# Nanobody substitutions against a Rhodococcus DUF3263 protein

The surface covered by this nanobody lay on a DUF3263 domain-containing protein from Rhodococcus. It took in the N-terminus, one face of the first helix, and a later loop with the helix that followed it, mixing hydrophobic and charged side chains.

Target sequence: MTREELDMLDFAVKWAPFGGGDEHILPEFGIFPAVFYRRLQRLLARHATVDDSVRLRLDELCTNKLAPAPTGRKRSYSRVRTARSSTSPARTR

Starting nanobody: QLQLVESGGGLVQAGGSMRLSCAASRNIEYYELGWHRQAPGKQRELVAKILASLPTYADSVKGRFTISRDNTKNTVYLQMNSLKVEDTAVYYCAAYDLNTGETYWGQGTQVTVSS

Modelled complex:
């Protein structure tokens, strides 16, 4: 486990009870939230020594954050009107 | 390879407080750290553990005990408040290596809670 991986794990366990700390990810890590959660997901898969209860909770968080954004079924102006290509933020159900 | 030395145990009256310390021989930042205890005639049980900044507690100590770590001092602590006679045990420091899965144990420190 690298220092960056440990820092990402620490951040994730701190903010998971609050639904994640997405607004703090870019300032602290210099990466966008989707990149952070994709790397966190790979980190969890790479390090089997992380406690199973923590792994399960953080895997669920990553899955939620990486789900496709709800769109015009989601929140764009698409469908009946000309849609913007402004696709909505990522979010599951 | 990793050595752990507990300190701070002793005799305390019920309702009192005590703080245990565990000094590690090397950097602890890549370890999950914990405290376990063993009362006479009982199996060793988890009291508290901390992964990075996330603590987990046994139900019997929630609200009374607090685990913390100081990576700059290679030290993990157990603050024990509102002590009960049933908290009497030998307390062991443990470090679980997040890279190898190996567990290292200290020698233990006696905590005795008198009524």
């Amino acid at each position: 486990m690298t220092r960056e991986e440990l820092d990402m794990l620490d951040f994730a366990v701190k903010w998971a009870p609050f639904g994640g700390g997405d607004e703090h990810i870019l300032p602290e890590f210099g990466i966008f939230p989707a990149v952070f959660y994709r790397r966190l997901q790979r980190l969890l898969a790479r390090h089997a020594t992380v406690d199973d209860s923590v792994r399960l909770r953080l895997d669920e968080l990553c899955t939620n954050k990486l789900a496709p954004a709800p769109t015009g079924r989601k929140r764009s102006y698409s469908r009946v009107r000309t849609a913007r290509s402004s696709t909505s933020p990522a979010r599951t159900r | 390879q990793l050595q752990l030395v507990e300190s701070g145990g002793g005799l305390v009256q019920a309702g009192g407080s005590m703080r245990l310390s565990c000094a590690a021989s090397r950097n602890i930042e890549y370890y999950e750290l914990g405290w376990h205890r063993q009362a006479p005639g009982k199996q060793r049980e988890l009291v508290a553990k901390i992964l990075a900044s996330l603590p987990t507690y046994a139900d019997s100590v929630k609200g009374r005990f607090t685990i913390s770590r100081d990576n700059t001092k290679n030290t993990v602590y157990l603050q024990m408040n509102s002590l009960k006679v049933e908290d009497t045990a030998v307390y062991y420091c443990a470090a679980y290596d997040l890279n190898t899965g190996e567990t290292y144990w200290g020698q233990g420190t006696q905590v005795t809670v008198s009524s």

All structures and binding effects described here were computed, and none was measured. Numbering runs sequentially along each chain and follows no antibody scheme. Each design was built on, and compared with, the best one so far, called the baseline.

## The nanobody's CDR loops

T100->L, in CDR3, was predicted to be harmful. Neither the starting nanobody nor this variant could be placed reliably on the target, so no contacts explained the cost of exchanging a small polar side chain for a larger hydrophobic one.

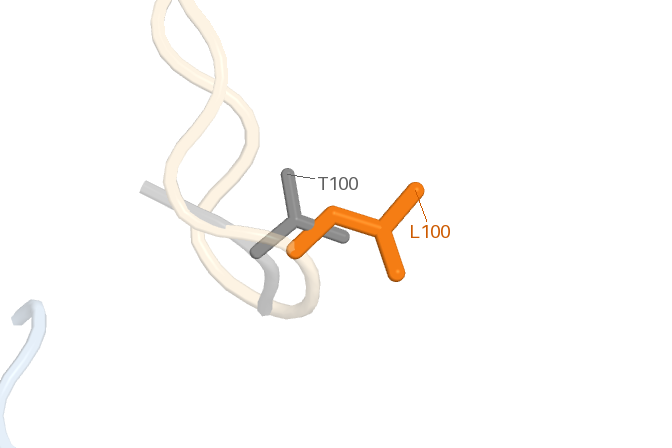
T100->L, with no target residue near enough to draw; close-ups show old side chains in gray, new ones in orange and target residues in blue. Only one of the repeated predictions is pictured each time, with dashes for its possible hydrogen bonds; the text follows the consensus of the predictions, so the two can differ.

Y30->V, in CDR1, ranked lower than the baseline. A short branched side chain replaced an aromatic ring, but the binding geometry was uncertain with either.

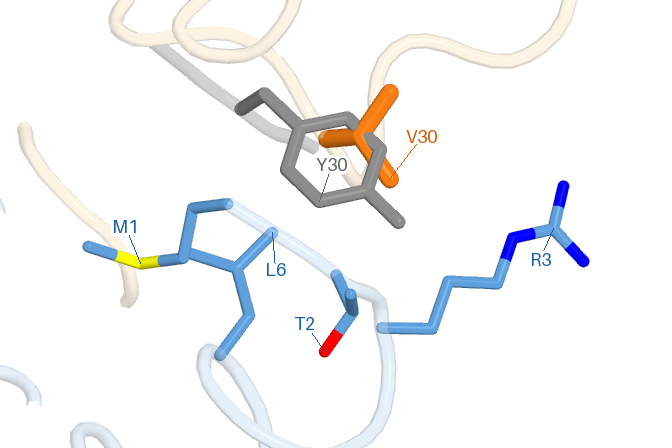
Y30->V beside target M1, T2, R3 and L6.

L54->F/D97->I/L98->I was predicted to bind worse. It enlarged a CDR2 side chain, removed a CDR3 charge and reshaped the neighbouring leucine. The complex remained poorly defined, and no single substitution could be blamed.

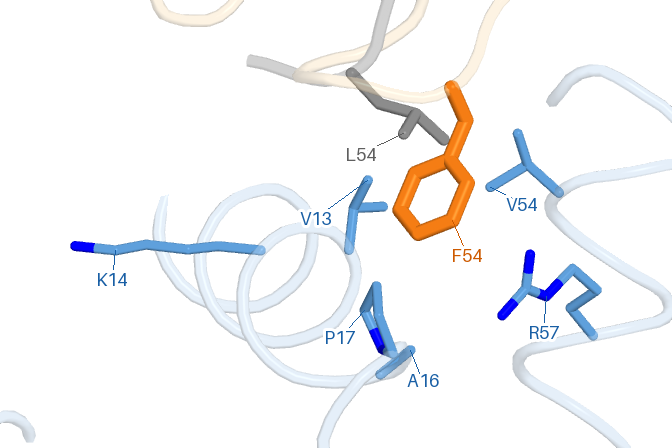
L54->F with target V13, K14, A16, P17, V54 and R57.

E29->D/Y30->I/N99->S also ranked lower. All three side chains became smaller, but there were no dependable contacts to interpret. The starting sequence remained the baseline.

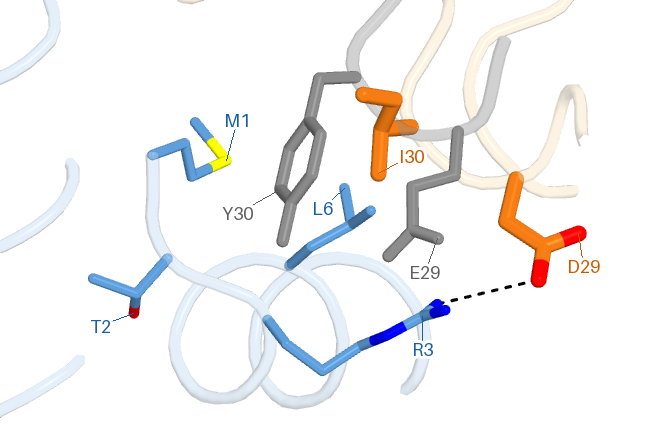
E29->D/Y30->I near target M1, T2, R3 and L6.

## The target loop around T49

Y96->K, in CDR3, was predicted to be helpful and was carried forward. The previously unplaced nanobody now took up a defined position, with K96 lying against target T49 and hydrogen bonding to its backbone. Lysine has a flexible hydrocarbon stem tipped with a hydrogen bond donor, which may have suited this loop better than a bulky ring.

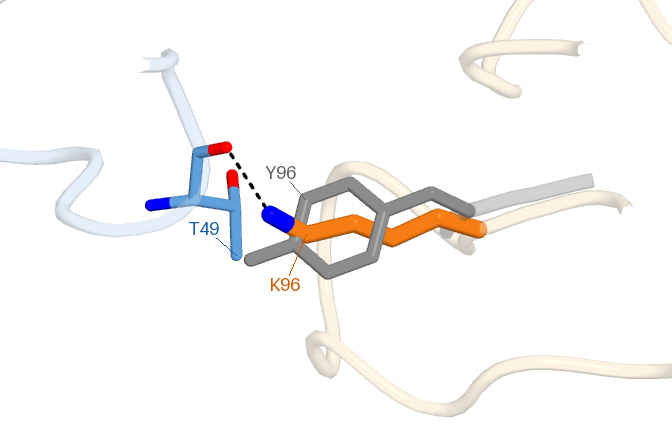
Y96->K next to target T49.

With G101->H, the nanobody was predicted to bind much more weakly. Its glycine had only grazed target T49, and with histidine the complex was no longer well defined. The loop may have needed glycine's small size or backbone freedom.

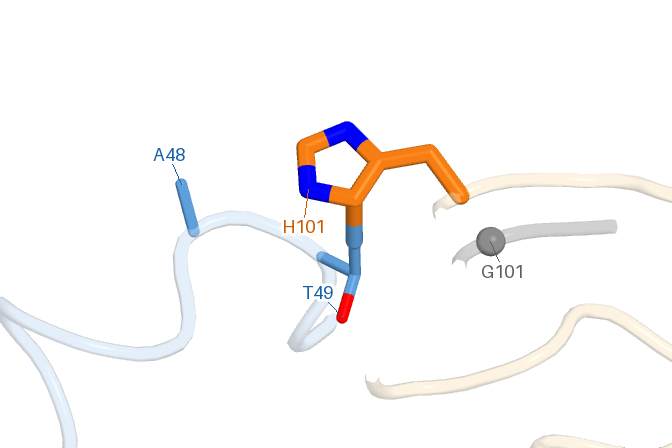
G101->H beside target A48 and T49.

## The target's first helix

S53->T, in CDR2, ranked lower. The serine had hydrogen bonded to target D10 through both backbone and side chain, whereas the variant had no reliable placement. Threonine retains a hydroxyl, so its extra methyl group may have disturbed the geometry of those bonds.

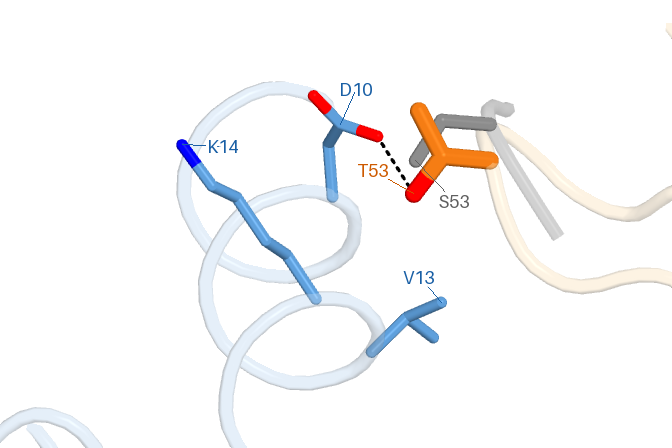
S53->T with target D10, V13 and K14.

A52->D was predicted to be very harmful. This CDR2 alanine had rested against target D10, and the substitution left the nanobody's position uncertain. Repulsion between neighbouring carboxylates was a likely cause.

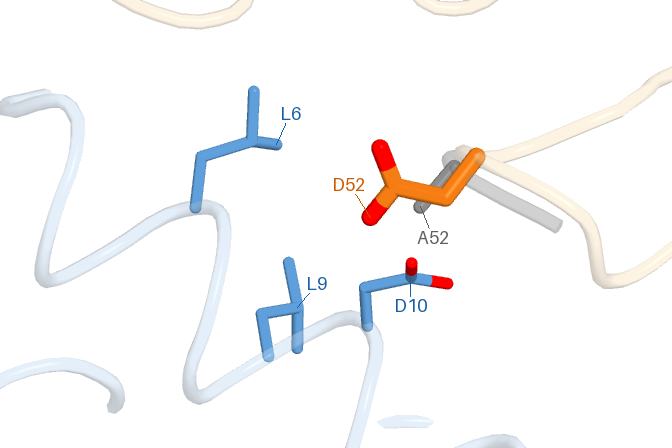
A52->D, overlaid on the earlier design's pose, near target L6, L9 and D10.

E29->D/Y30->F/A52->V was predicted to bind far more tightly and became the baseline. Nanobody D29 preserved the salt bridge to target R3 and lay against that arginine, where E29 had touched target L6. F30 covered target M1, T2, R3 and L6 as tyrosine had, without the hydrogen bond to the R3 backbone. V52 kept alanine's contact with target D10 and also reached target L6 and L9. Fuller hydrophobic packing along the helix plausibly contributed, although this design alone could not apportion the gain.

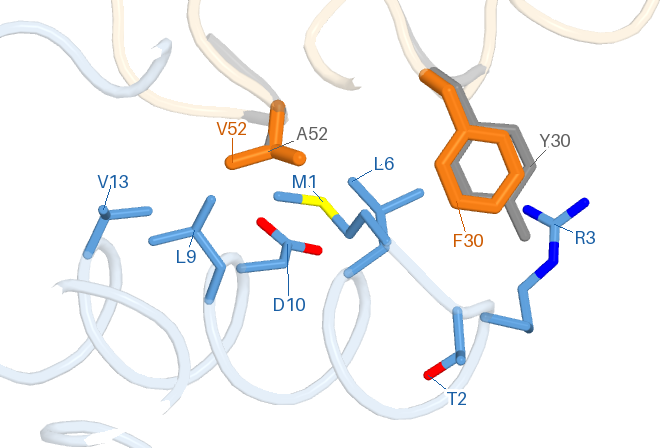
Y30->F/A52->V against target M1, T2, R3, L6, L9, D10 and V13.

The reversal F30->Y was predicted to bind worse. Tyrosine touched the same target residues and recovered its hydrogen bond to the R3 backbone, while nanobody K96 regained packing against target T49. However, nanobody L51 lost target L9, and V52 lost target L6. Accommodating the hydroxyl may have shifted CDR2 off these leucines. This isolated comparison favoured phenylalanine and showed that an added hydrogen bond need not improve a design.

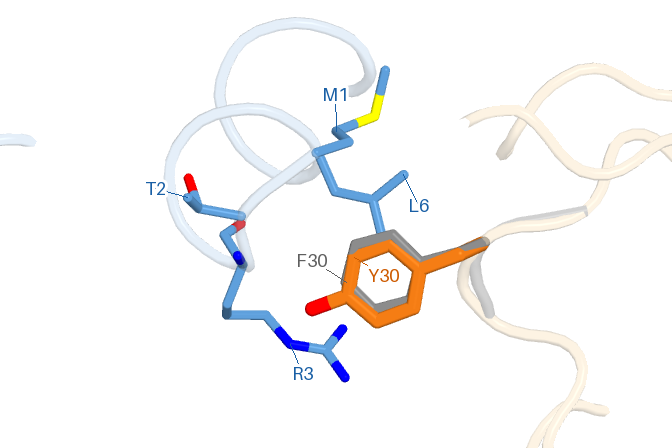
F30->Y beside target M1, T2, R3 and L6.

## Between the target's N-terminus, helix and loop

V52->T/D97->E/L98->V ranked far lower. T52 reached the same target residues as valine, L6, L9 and D10, but brought a hydroxyl to a partly hydrophobic spot. E97 lost aspartate's faint contact with target T49. L98 had lain against target M1 and made a backbone hydrogen bond to T49, whereas V98 merely brushed both.

Elsewhere, nanobody F30 parted from target M1, L51 parted from target V54, and K96 lost its hydrogen bond to the target loop. Shortening residue 98 may have loosened the interface, but its effect could not be separated from the others.

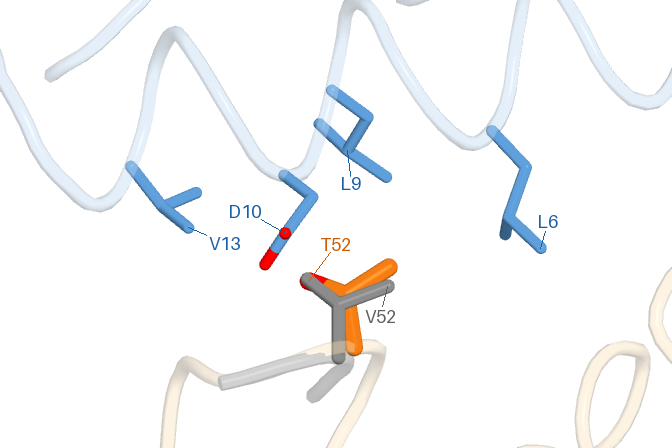
V52->T with target L6, L9, D10 and V13.

L51->W/S53->R/L54->I, all in CDR2, was predicted to bind more weakly. W51 retained leucine's contacts with target L9 and V54, added target V50 and D51, and hydrogen bonded to the T49 backbone. R53 exchanged serine's hydrogen bonds to target D10 for a salt bridge and reached target V13 and K14. I54 touched target V13 and V54, as leucine had.

Against these gains, nanobody V52 lost target L6 and L9, K96 lost its hydrogen bond to target T49, and nanobody E32 approached the like-charged target D51. The larger side chains may have made their contacts at the expense of their neighbours' fit.

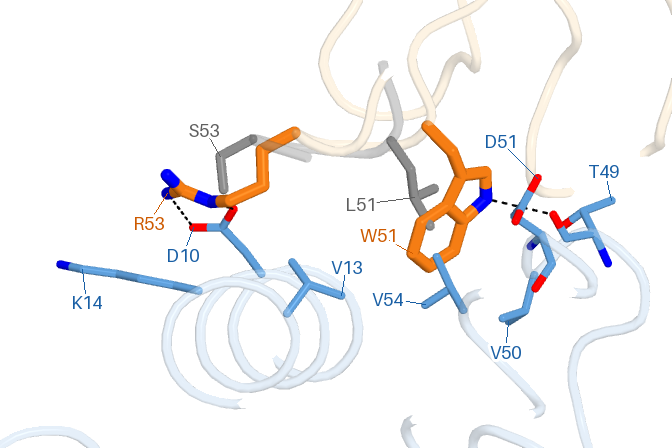
L51->W/S53->R among target D10, V13, K14, T49, V50, D51 and V54.

L51->I/S53->N/L98->H was predicted to be strongly harmful. In the baseline, L51 had touched target L9 and V54, S53 had bonded to target D10, and L98 had linked target M1 and T49. The variant yielded no trustworthy arrangement, leaving it unclear which substitution mattered most.

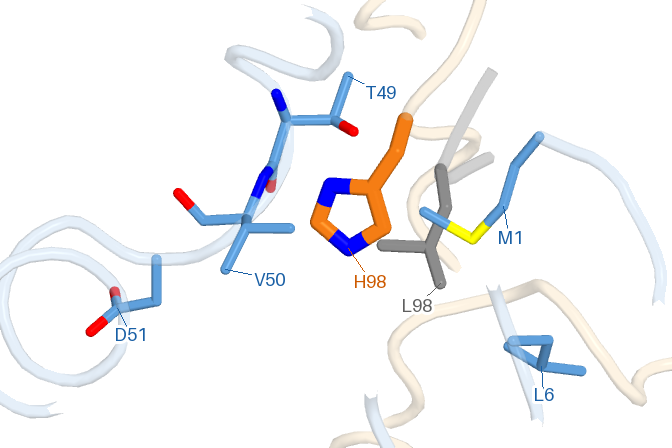
L98->H, superimposed on the earlier design's pose, with target M1, L6, T49, V50 and D51.

On its own, S53->H ranked far lower. Histidine still hydrogen bonded to target D10, but the bond from the nanobody backbone disappeared. Every replacement for S53 had been larger and had appeared in a lower-ranked design, suggesting that serine's compactness let backbone and side chain engage D10 together.

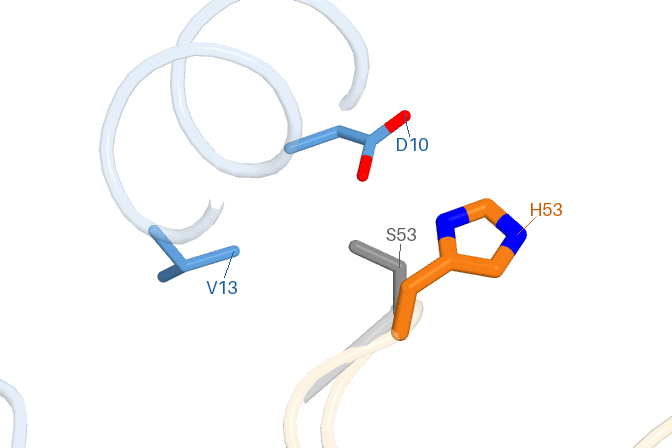
S53->H next to target D10 and V13.

L98->S was predicted to bind much worse. Leucine's contacts with target M1 and T49 gave way to an unresolved complex. Serine could in principle supply the same backbone hydrogen bond, so the loss of hydrophobic bulk against M1 was the likelier cause. The earlier isoleucine and valine variants hinted that shape mattered too, though both carried other substitutions.

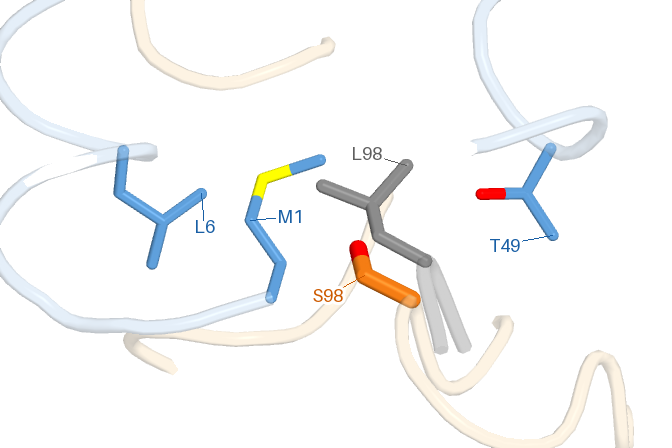
L98->S near target M1, L6 and T49.

For V52->Y, predicted binding was far weaker. Tyrosine kept target L6 and D10 but lost L9, which also slipped away from nanobody L51. The ring was probably too large to sit against the helix as valine had.

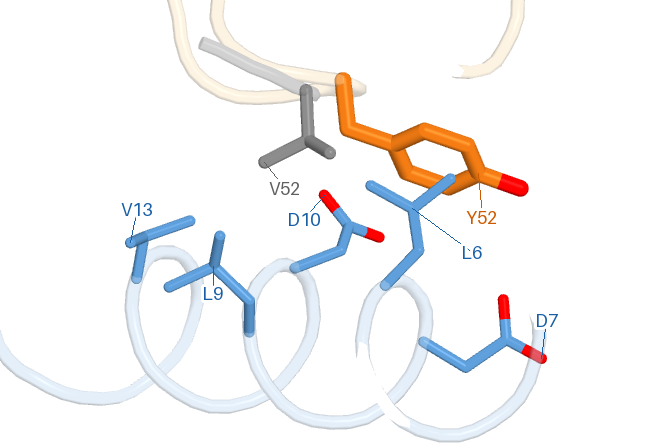
V52->Y against target L6, D7, L9, D10 and V13.

## The CDR3 edge of the interface

N99->W was predicted to be highly harmful. Asparagine had nestled against target M1 and hydrogen bonded to its backbone, while the tryptophan variant could not be positioned with confidence. A small amide probably fitted the target's chain end in a way that a broad indole ring could not.

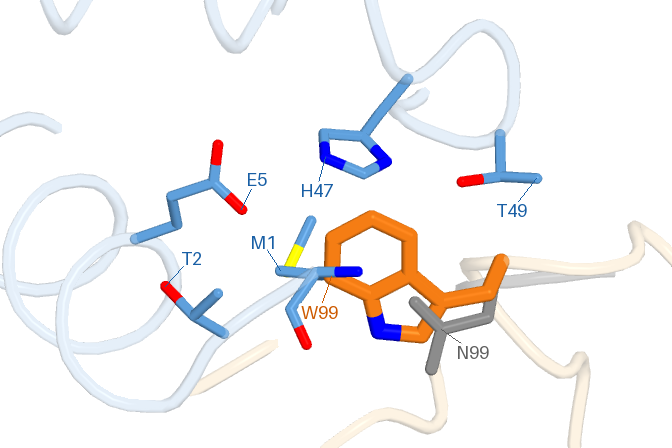
N99->W, laid over the earlier design's pose, with target M1, T2, E5, H47 and T49.

D97->S ranked higher and was kept. Both aspartate and serine only skimmed target T49, so direct contacts did not explain the gain. Nanobody K96 recovered its packing against T49, although nanobody E32 also came close to the negative charge of target D51. A smaller, neutral residue may have helped CDR3 settle against the target loop.

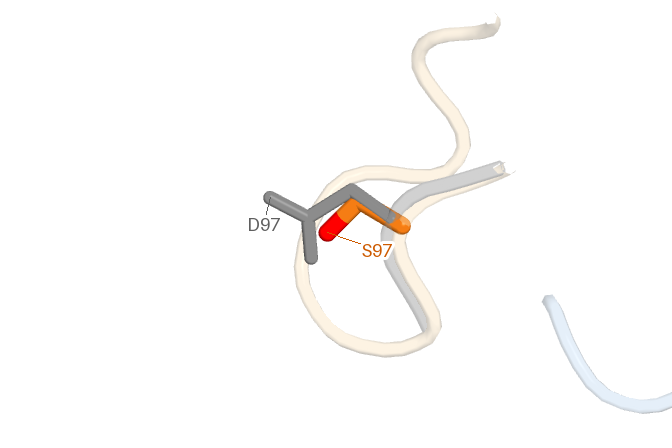
D97->S, with no target residue close enough to be shown.

## The whole interface

The best design overall carried E29->D/Y30->F/A52->V/Y96->K/D97->S. It ranked far higher than the start, and its interface was predicted with confidence.

Final nanobody: QLQLVESGGGLVQAGGSMRLSCAASRNIDFYELGWHRQAPGKQRELVAKILVSLPTYADSVKGRFTISRDNTKNTVYLQMNSLKVEDTAVYYCAAKSLNTGETYWGQGTQVTVSS

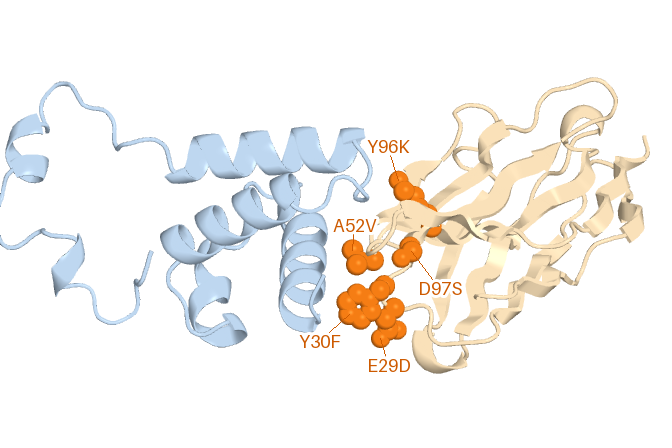
The final complex, with the target in pale blue, the nanobody in pale orange and side chains that differ from the start as orange spheres.

In CDR1, the predictions favoured phenylalanine at position 30 over the target's N-terminal residues, alongside an acidic residue at 29 paired with target R3. In CDR2, they favoured a compact hydrophobic valine at 52 against target L6 and D10, and serine at 53 to hydrogen bond with D10. Nanobody leucines at 51 and 54 covered target V54 and V13, respectively. Nanobody K49, which was never varied, formed a salt bridge with target D51.

In CDR3, the predictions favoured lysine at 96 for the backbone of target T49, leucine at 98 against target M1, and asparagine at 99 for the M1 backbone, with small neutral residues at 97 and 101. They argued against a negative charge or a large ring at nanobody position 52, a ring hydroxyl at 30, a small polar residue at 98, and added bulk at 53, 99 or 101.